# Minibinder mutations against a catechol 2,3-dioxygenase-like lactoylglutathione lyase family enzyme

Target sequence: MNQPHIAGIAPFFIVSNVTTAISFYLEKLGFDTVFQEPDHDPFFAIVQRDGAMIFLKSVSGDPLPNYKQAPDARWDAYVSVPDPDTLAAEFISRGVSFTVPLQNTPDGLRGFELADADGYILFFGHPG

Starting binder: SERELRESAASMIRENIEELRDELGMSDELVAELLAVVDTVVRRSKKDVINSFAAVARSHGYTGDELVRIMIELARPLARVPRR

Co-folded model of the target and the binder:
């Protein structure tokens, strides 16, 4: 019962523009900003929704999503979502376009995929 | 349990503060203030704790890349703590 376990994981993405990335996660995915530096035109931010936390930083280099390097490396993050159907409906109402629509996958998951502002692919789902 | 996750995060943050002390030459006063914020991890929201860390570090003159370095180390153990 009181055994240690891994409760989650938080990606740290290199993005081309932190303000643009914040806007995507807040407006399209319903995240909230918990920290940014500086307050105006930040180069670093931490965004959060429920149990998900994402770190965002801009550097002189370009973002490098896995898909752009190896197309068979399908996603940059797996986001565990108990009710992917309700979340998909919310994201659609916010204007999100999915790179893989909500579906049951051959490997036993139910979920959808989307690309963030920098092309990072996020899978949102749960075993089906 | 949530309490166990928060206590584990607090322990990891204390270790990270000690490493930052060595790397950045942080003052004893700053370290004590950061540790006081860690004591609140078990009862405060992640956002409030992170904001407190930032305020403390800023009050000691940390900005820009140095502040971000500090905030990465203080916030990342909280990634596994549920939002309140």
């Amino acid at each position: 019962m009181n055994q240690p376990h891994i409760a989650g994981i938080a990606p740290f993405f290199i993005v081309s523009n932190v303000t643009t990335a914040i806007s995507f996660y807040l407006e399209k995915l319903g995240f909230d900003t918990v920290f940014q530096e500086p307050d105006h035109d930040p180069f670093f931010a931490i965004v959060q929704r429920d149990g998900a936390m994402i770190f965002l930083k801009s550097v002189s280099g370009d973002p490098l999503p896995n898909y752009k390097q190896a197309p068979d490396a399908r996603w940059d993050a797996y986001v565990s979502v108990p009710d992917p159907d309700t979340l998909a409906a919310e994201f659609i109402s916010r204007g999100v376009s999915f790179t893989v629509p909500l579906q049951n996958t051959p490997d036993g998951l139910r979920g959808f995929e989307l690309a963030d502002a920098d092309g990072y692919i996020l899978f949102f789902g749960h075993p089906g | 349990s949530e309490r166990e996750l928060r206590e584990s995060a607090a322990s990891m943050i204390r270790e990270n503060i000690e490493e930052l002390r060595d790397e950045l030459g942080m003052s004893d006063e700053l370290v004590a203030e950061l540790l006081a914020v860690v004591d609140t991890v078990v009862r405060r929201s992640k956002k409030d704790v992170i904001n407190s860390f930032a305020a403390v570090a800023r009050s000691h003159g940390y900005t820009g890349d140095e502040l971000v370095r500090i905030m990465i180390e203080l916030a990342r153990p909280l990634a596994r703590v549920p939002r309140r």

Every structure and outcome here is a computational prediction, untested by experiment.

## The edges of the interface

Q: The first step is L78->R in the binder's helix 4, where the leucine only grazes target M53. Does it weaken predicted binding relative to the starting design?

A: Yes, by a large margin. The variant has no reliable modelled pose. Leucine may support the binder's own fold in a way charged arginine cannot. The starting design remains the parent, the best design so far, on which each mutation is made.

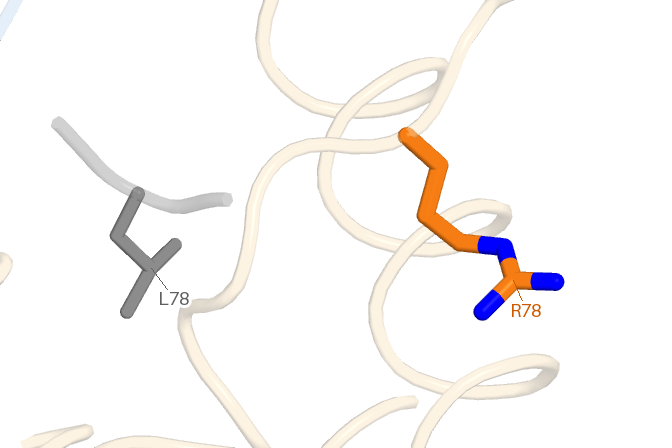
L78->R laid onto the parent's pose, with the old side chain gray and the new one orange; target residues, blue in close-ups, are too distant to be drawn here. These views use one predicted model apiece and draw its polar contacts as dashes; the discussion ignores those that don't recur across predictions.

Q: Binder E4, in helix 1, has no lasting contact with the target. With E4->G, does the binder hold on any differently?

A: Not really; the predicted hold is about the same. Glycine finds no steady partner either, so the interface probably has little to lose here.

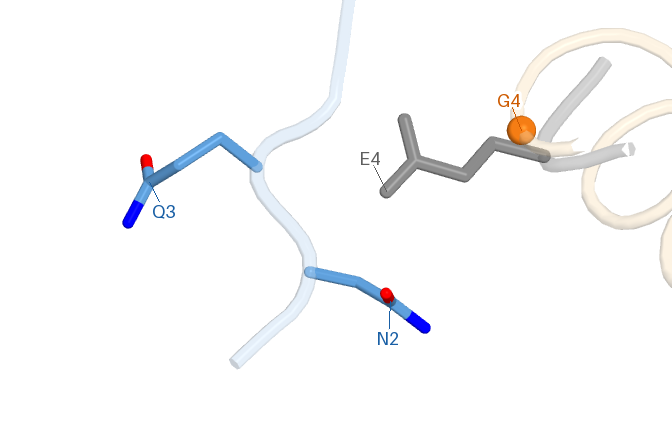
E4->G, with target N2 and Q3.

Q: Binder K47, in helix 3, rests against target V34. Can K47->A out-bind the parent?

A: No, the prediction is a tie. Alanine still reaches V34, suggesting that this contact needs neither lysine's length nor its charge.

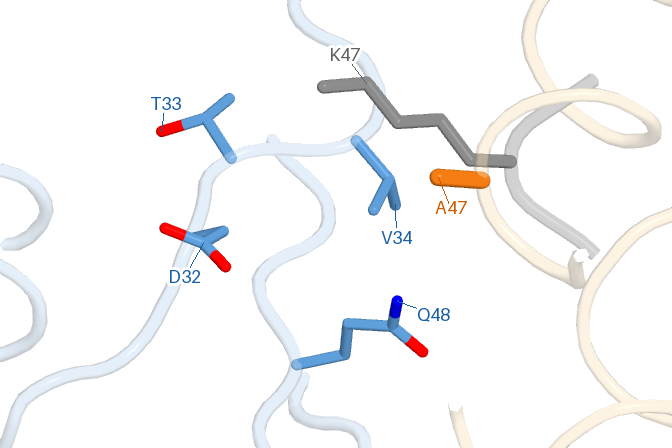
K47->A, with target D32, T33, V34 and Q48.

Q: Binder D65, in helix 4, just brushes target F43. Does D65->L weaken binding?

A: Yes, predicted binding is weaker. The variant cannot be placed on the target with confidence. Leucine might seem a natural neighbor for phenylalanine, and the contacts do not explain the loss.

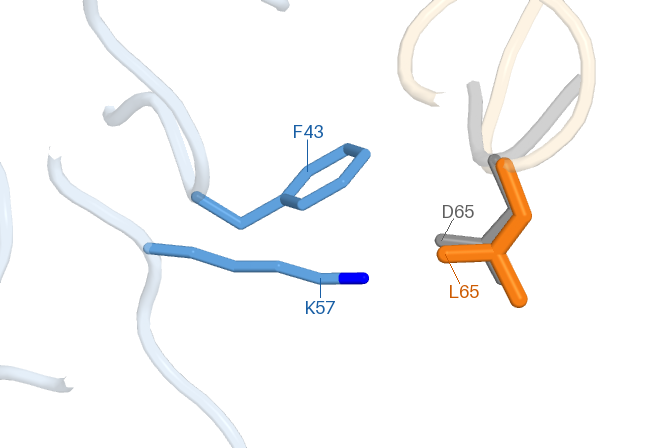
D65->L laid onto the parent's pose, with target F43 and K57.

Q: E4->M replaces the binder's unengaged helix 1 glutamate with a flexible, nonpolar side chain. Does the hold on the target change?

A: Not noticeably, in the prediction. Methionine makes no stable target contact, so its hydrophobic surface apparently goes unused.

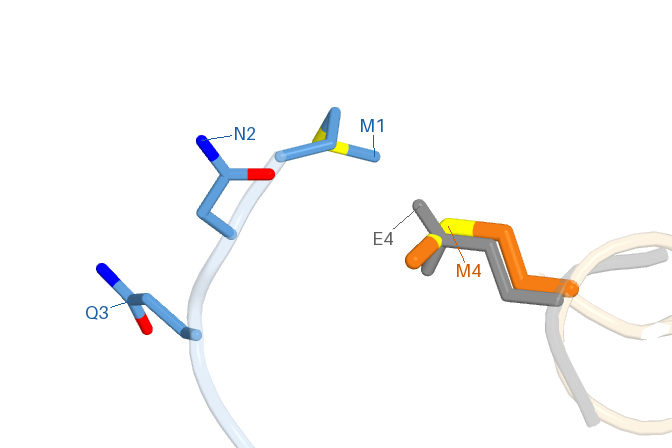
E4->M, with target M1, N2 and Q3.

## In and around the hydrophobic face

Q: Binder A79, in the loop after helix 4, lies against target M53. Can A79->V out-bind the parent?

A: No, they are predicted to tie. Valine keeps M53 and adds target I9 and A10, while binder R76 loses its packing against target F55. The gain and loss may cancel.

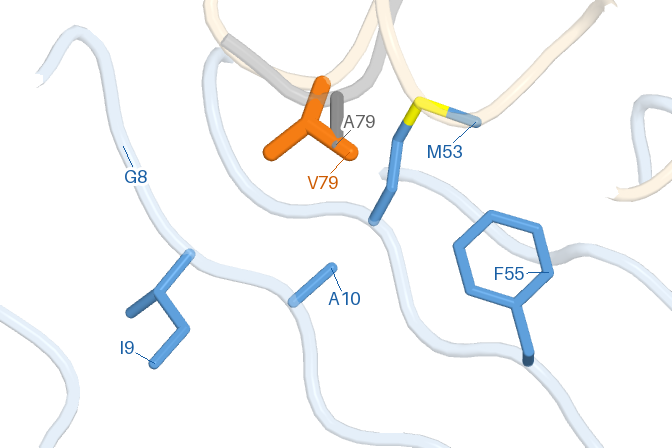
A79->V, with target G8, I9, A10, M53 and F55.

Q: E4->A puts a helix-favoring residue where the binder's glutamate has no regular target partner. Does it weaken binding?

A: No, modelled binding looks unaffected. Alanine also stays out of the interface, and any benefit to helix 1 seems too small to matter.

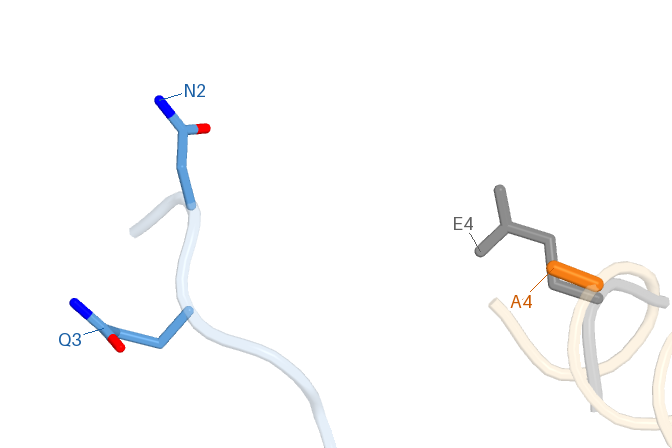
E4->A, with target N2 and Q3.

Q: Binder A75, in helix 4, sits against target F55. If we swap in A75->L, does the binder hold on any differently?

A: Yes, its predicted hold is weaker. Leucine only skims target I46 and M53. Packing is also lost between binder K46 and target M53, binder K47 and target V34, and binder R83 and target D50. The larger side chain probably changes how the binder seats.

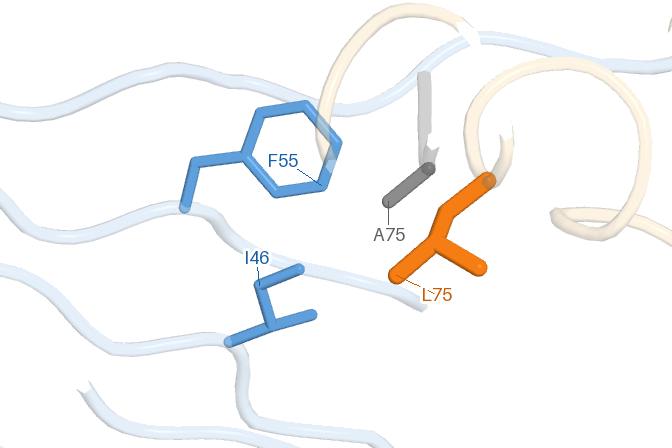
A75->L, with target I46 and F55.

Q: Binder I50, in helix 3, leans on target V34. Can I50->L out-bind the parent?

A: No, computed binding is about level. Leucine keeps the V34 contact, and binder D65 settles against target F43. Either of these similarly sized hydrophobic residues appears to serve.

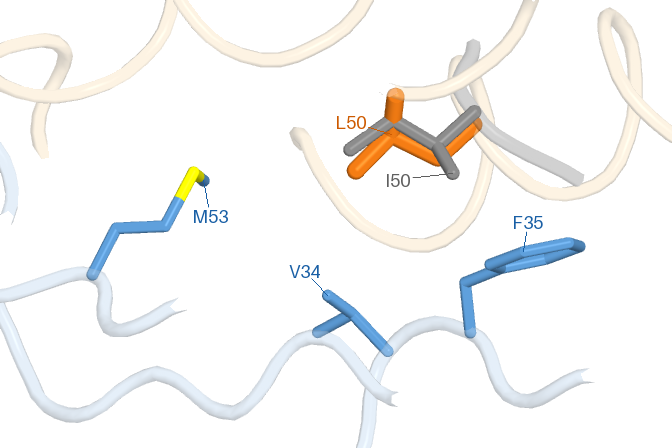
I50->L, with target V34, F35 and M53.

Q: E4->L places a branched hydrophobic residue in binder helix 1, where glutamate makes no steady target contact. Does it weaken binding?

A: No, predicted binding is much the same. Like glycine, methionine and alanine, leucine forms no lasting contact, which suggests this position lies outside the binding surface.

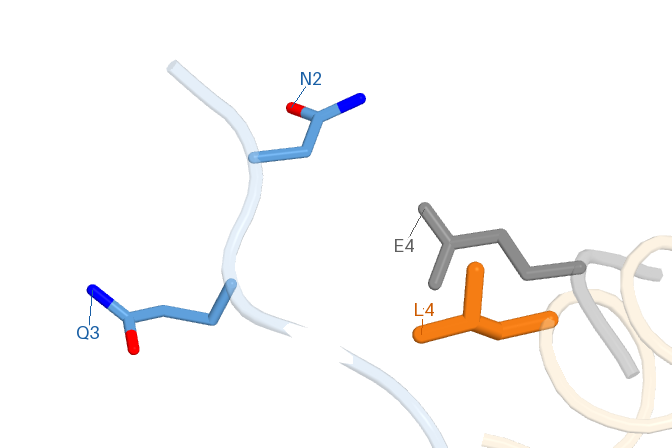
E4->L, with target N2 and Q3.

## The aromatic patch and the polar rim

Q: Binder V68, in helix 4, nestles among target E37, F43 and F44. With V68->F, does the binder hold on any differently?

A: Yes, it is predicted to hold far less well. No dependable pose emerges. A likely reason is that the ring is too bulky for the space valine fills.

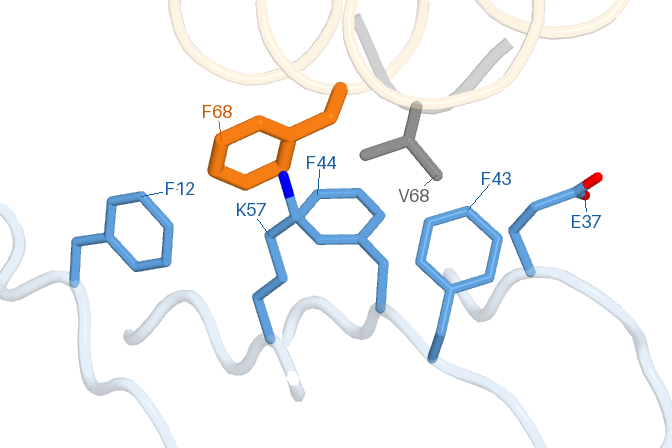
V68->F, with target F12, E37, F43, F44 and K57.

Q: K47->R keeps the positive charge on the helix 3 residue that touches target V34. Can this variant out-bind the parent?

A: No, it ties in the prediction. Arginine retains V34 and adds a hydrogen bond to the backbone of target T33. That bond may do little more than replace one with water.

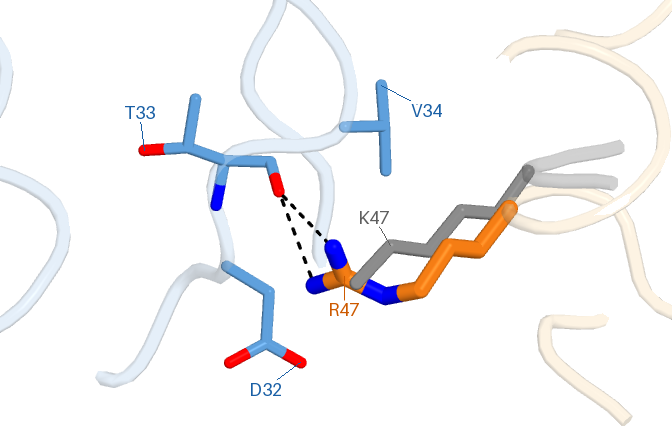
K47->R, with target D32, T33 and V34.

Q: A75->Y puts a large aromatic residue in helix 4, where alanine meets target F55. Does it weaken binding?

A: Yes, modelled binding drops. Tyrosine contacts target V34, I46, M53 and F55 and hydrogen-bonds to Q48, while binder R83 picks up target D32. However, binder K46, K47 and R76 lose their packing against target M53, V34 and F55, respectively. As with leucine, bulk here seems to disturb the surrounding fit, even when the new residue is well connected.

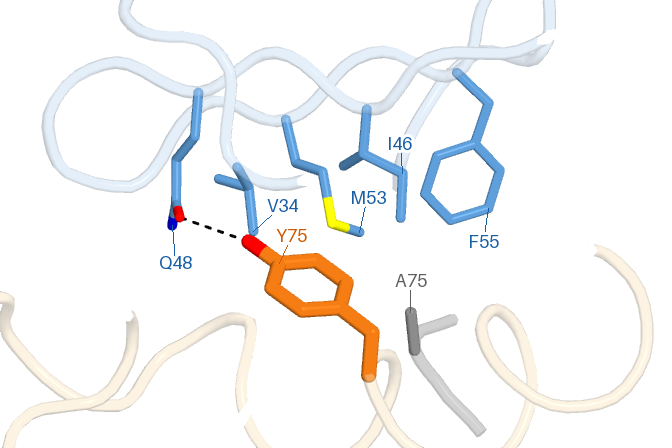
A75->Y, with target V34, I46, Q48, M53 and F55.

Q: Binder R83, in the C-terminal loop, rests on target D50. If we swap in R83->K, does the hold change?

A: Not really; it is predicted to match the parent's. Lysine stays against D50, makes a backbone-to-backbone hydrogen bond with it, and forms a salt bridge with target D32. The cost of ordering a flexible side chain and shedding its water may offset these bonds.

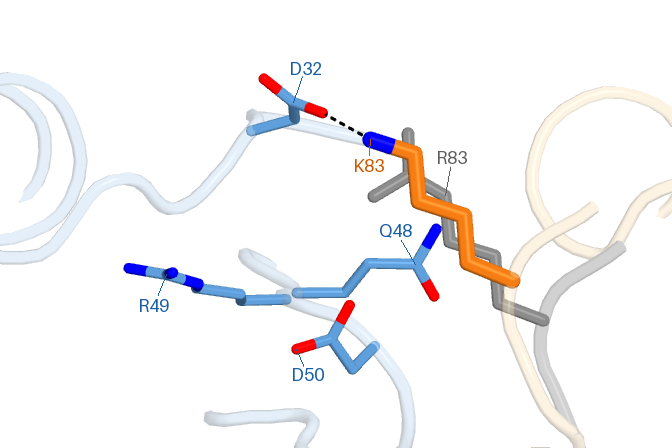
R83->K, with target D32, Q48, R49 and D50.

Q: V68->L adds one carbon to the helix 4 residue lodged against target E37, F43 and F44. Can it out-bind the parent?

A: No, its predicted binding falls short. Leucine contacts target F44 and K57, while binder I72 gains target F55 and binder R83 gains target D32. Lost are the salt bridge from binder R58 to target D39, the backbone hydrogen bond from binder G64 to target E37, and binder K46's packing against target M53. Together with V68->F, this suggests a site sized for valine. The starting design is still the parent.

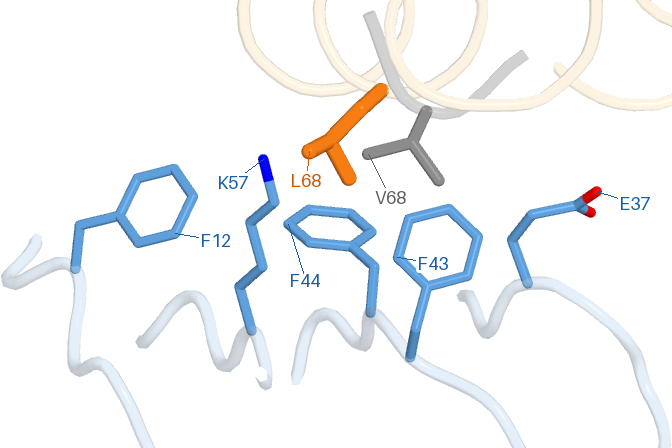
V68->L, with target F12, E37, F43, F44 and K57.

## The binder's C-terminal end

Q: R83->G removes the loop side chain that lies on target D50. Does it weaken binding?

A: No, it strengthens predicted binding, and this variant becomes the parent. Glycine only lightly touches target Q48, D50 and G51. Binder K47 now meets target D32 and binder D65 meets target F43, while binder K46 and R76 lose their packing against target M53 and F55, respectively. Since lysine merely ties, the benefit may come from shedding a long side chain or freeing the backbone.

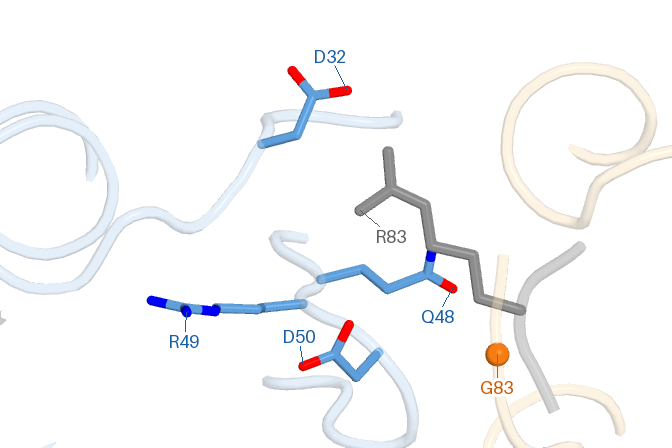
R83->G, with target D32, Q48, R49 and D50.

Q: In the parent carrying R83->G, binder R76 in helix 4 only grazes target F55. If we add R76->G, does the binder hold on any differently?

A: Yes, it is predicted to hold on better, and the mutation is carried forward. Glycine is also scarcely in contact with F55, but binder R80 gains a hydrogen bond to the backbone of target A7. Removing a bulky, little-used side chain may let this region settle, though the local contacts do not show why.

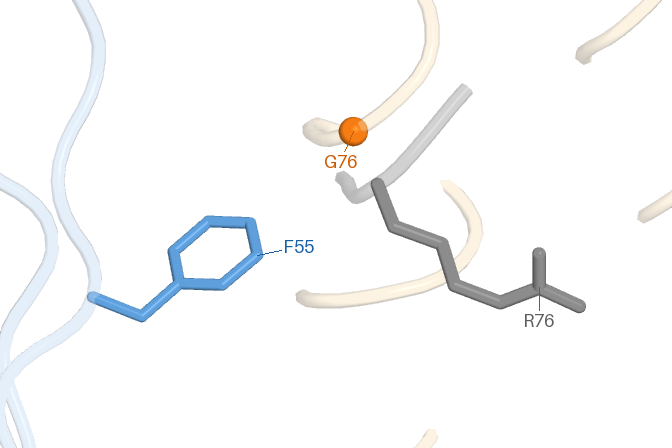
R76->G, with target F55.

Q: In this parent, binder loop residue R80 hydrogen-bonds to target H5 and the backbone of A7, and lies against A7 and G8. Can R80->G out-bind the parent?

A: Yes, in the prediction it can, and the mutation is kept. Glycine gives up those contacts for a backbone-to-backbone hydrogen bond with target G51, and binder K46 gains packing against target Q48. Glycine's small size and flexibility probably let the two backbones approach.

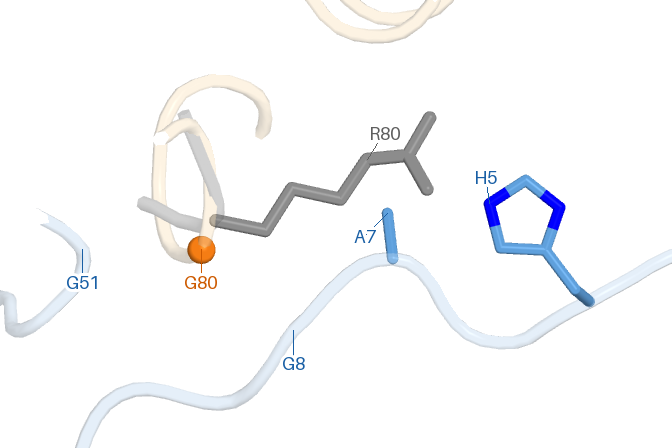
R80->G, with target H5, A7, G8 and G51.

## The whole interface

The best design overall is R76->G/R80->G/R83->G, predicted to bind far better than the start, with a confidently modelled interface.

Final binder: SERELRESAASMIRENIEELRDELGMSDELVAELLAVVDTVVRRSKKDVINSFAAVARSHGYTGDELVRIMIELAGPLAGVPGR

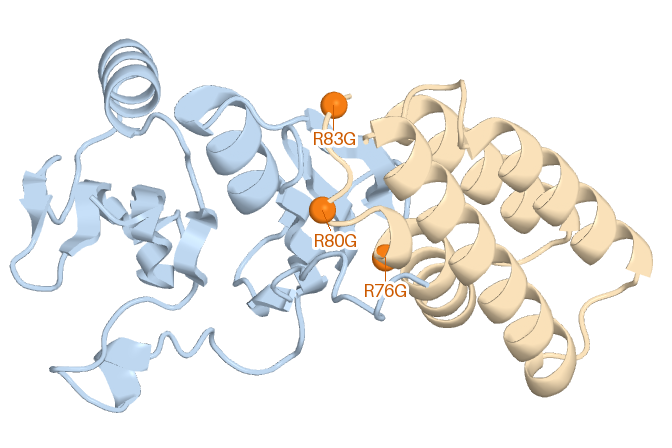
The final complex, with the target pale blue, the binder pale orange and the positions of R76->G/R80->G/R83->G as orange spheres.

The predictions favor a closely fitted hydrophobic face against the target's strands. Binder I50 covers target V34, and leucine does about as well there. Binder A54, L67 and M71 gather around target F35, binder V68 fits against target E37, F43 and F44, binder I72 meets target F12 and F44, and binder A79 rests on target M53.

Polar contacts border this face. Binder R58 forms salt bridges with target E37 and D39 and bonds to the backbone of Q36, while the backbone of binder G64 bonds to target E37. Binder K46 hydrogen-bonds to target Q48 and the backbone of D50. These binder residues are never mutated, so their importance is inferred from the modelled structure. Binder K47 ends up paired with target D32, although alanine and arginine are tolerated there in the starting design.

At the binder's C-terminal end, the predictions favor glycine over arginine at 83, 76 and 80, each tested on top of the one before. They also favor keeping valine at 68 and alanine at 75, and avoiding larger residues at either, as well as arginine at 78 and leucine at 65. Predicted binding to this target appears to depend more on letting the whole binder seat well than on adding contacts at any one residue.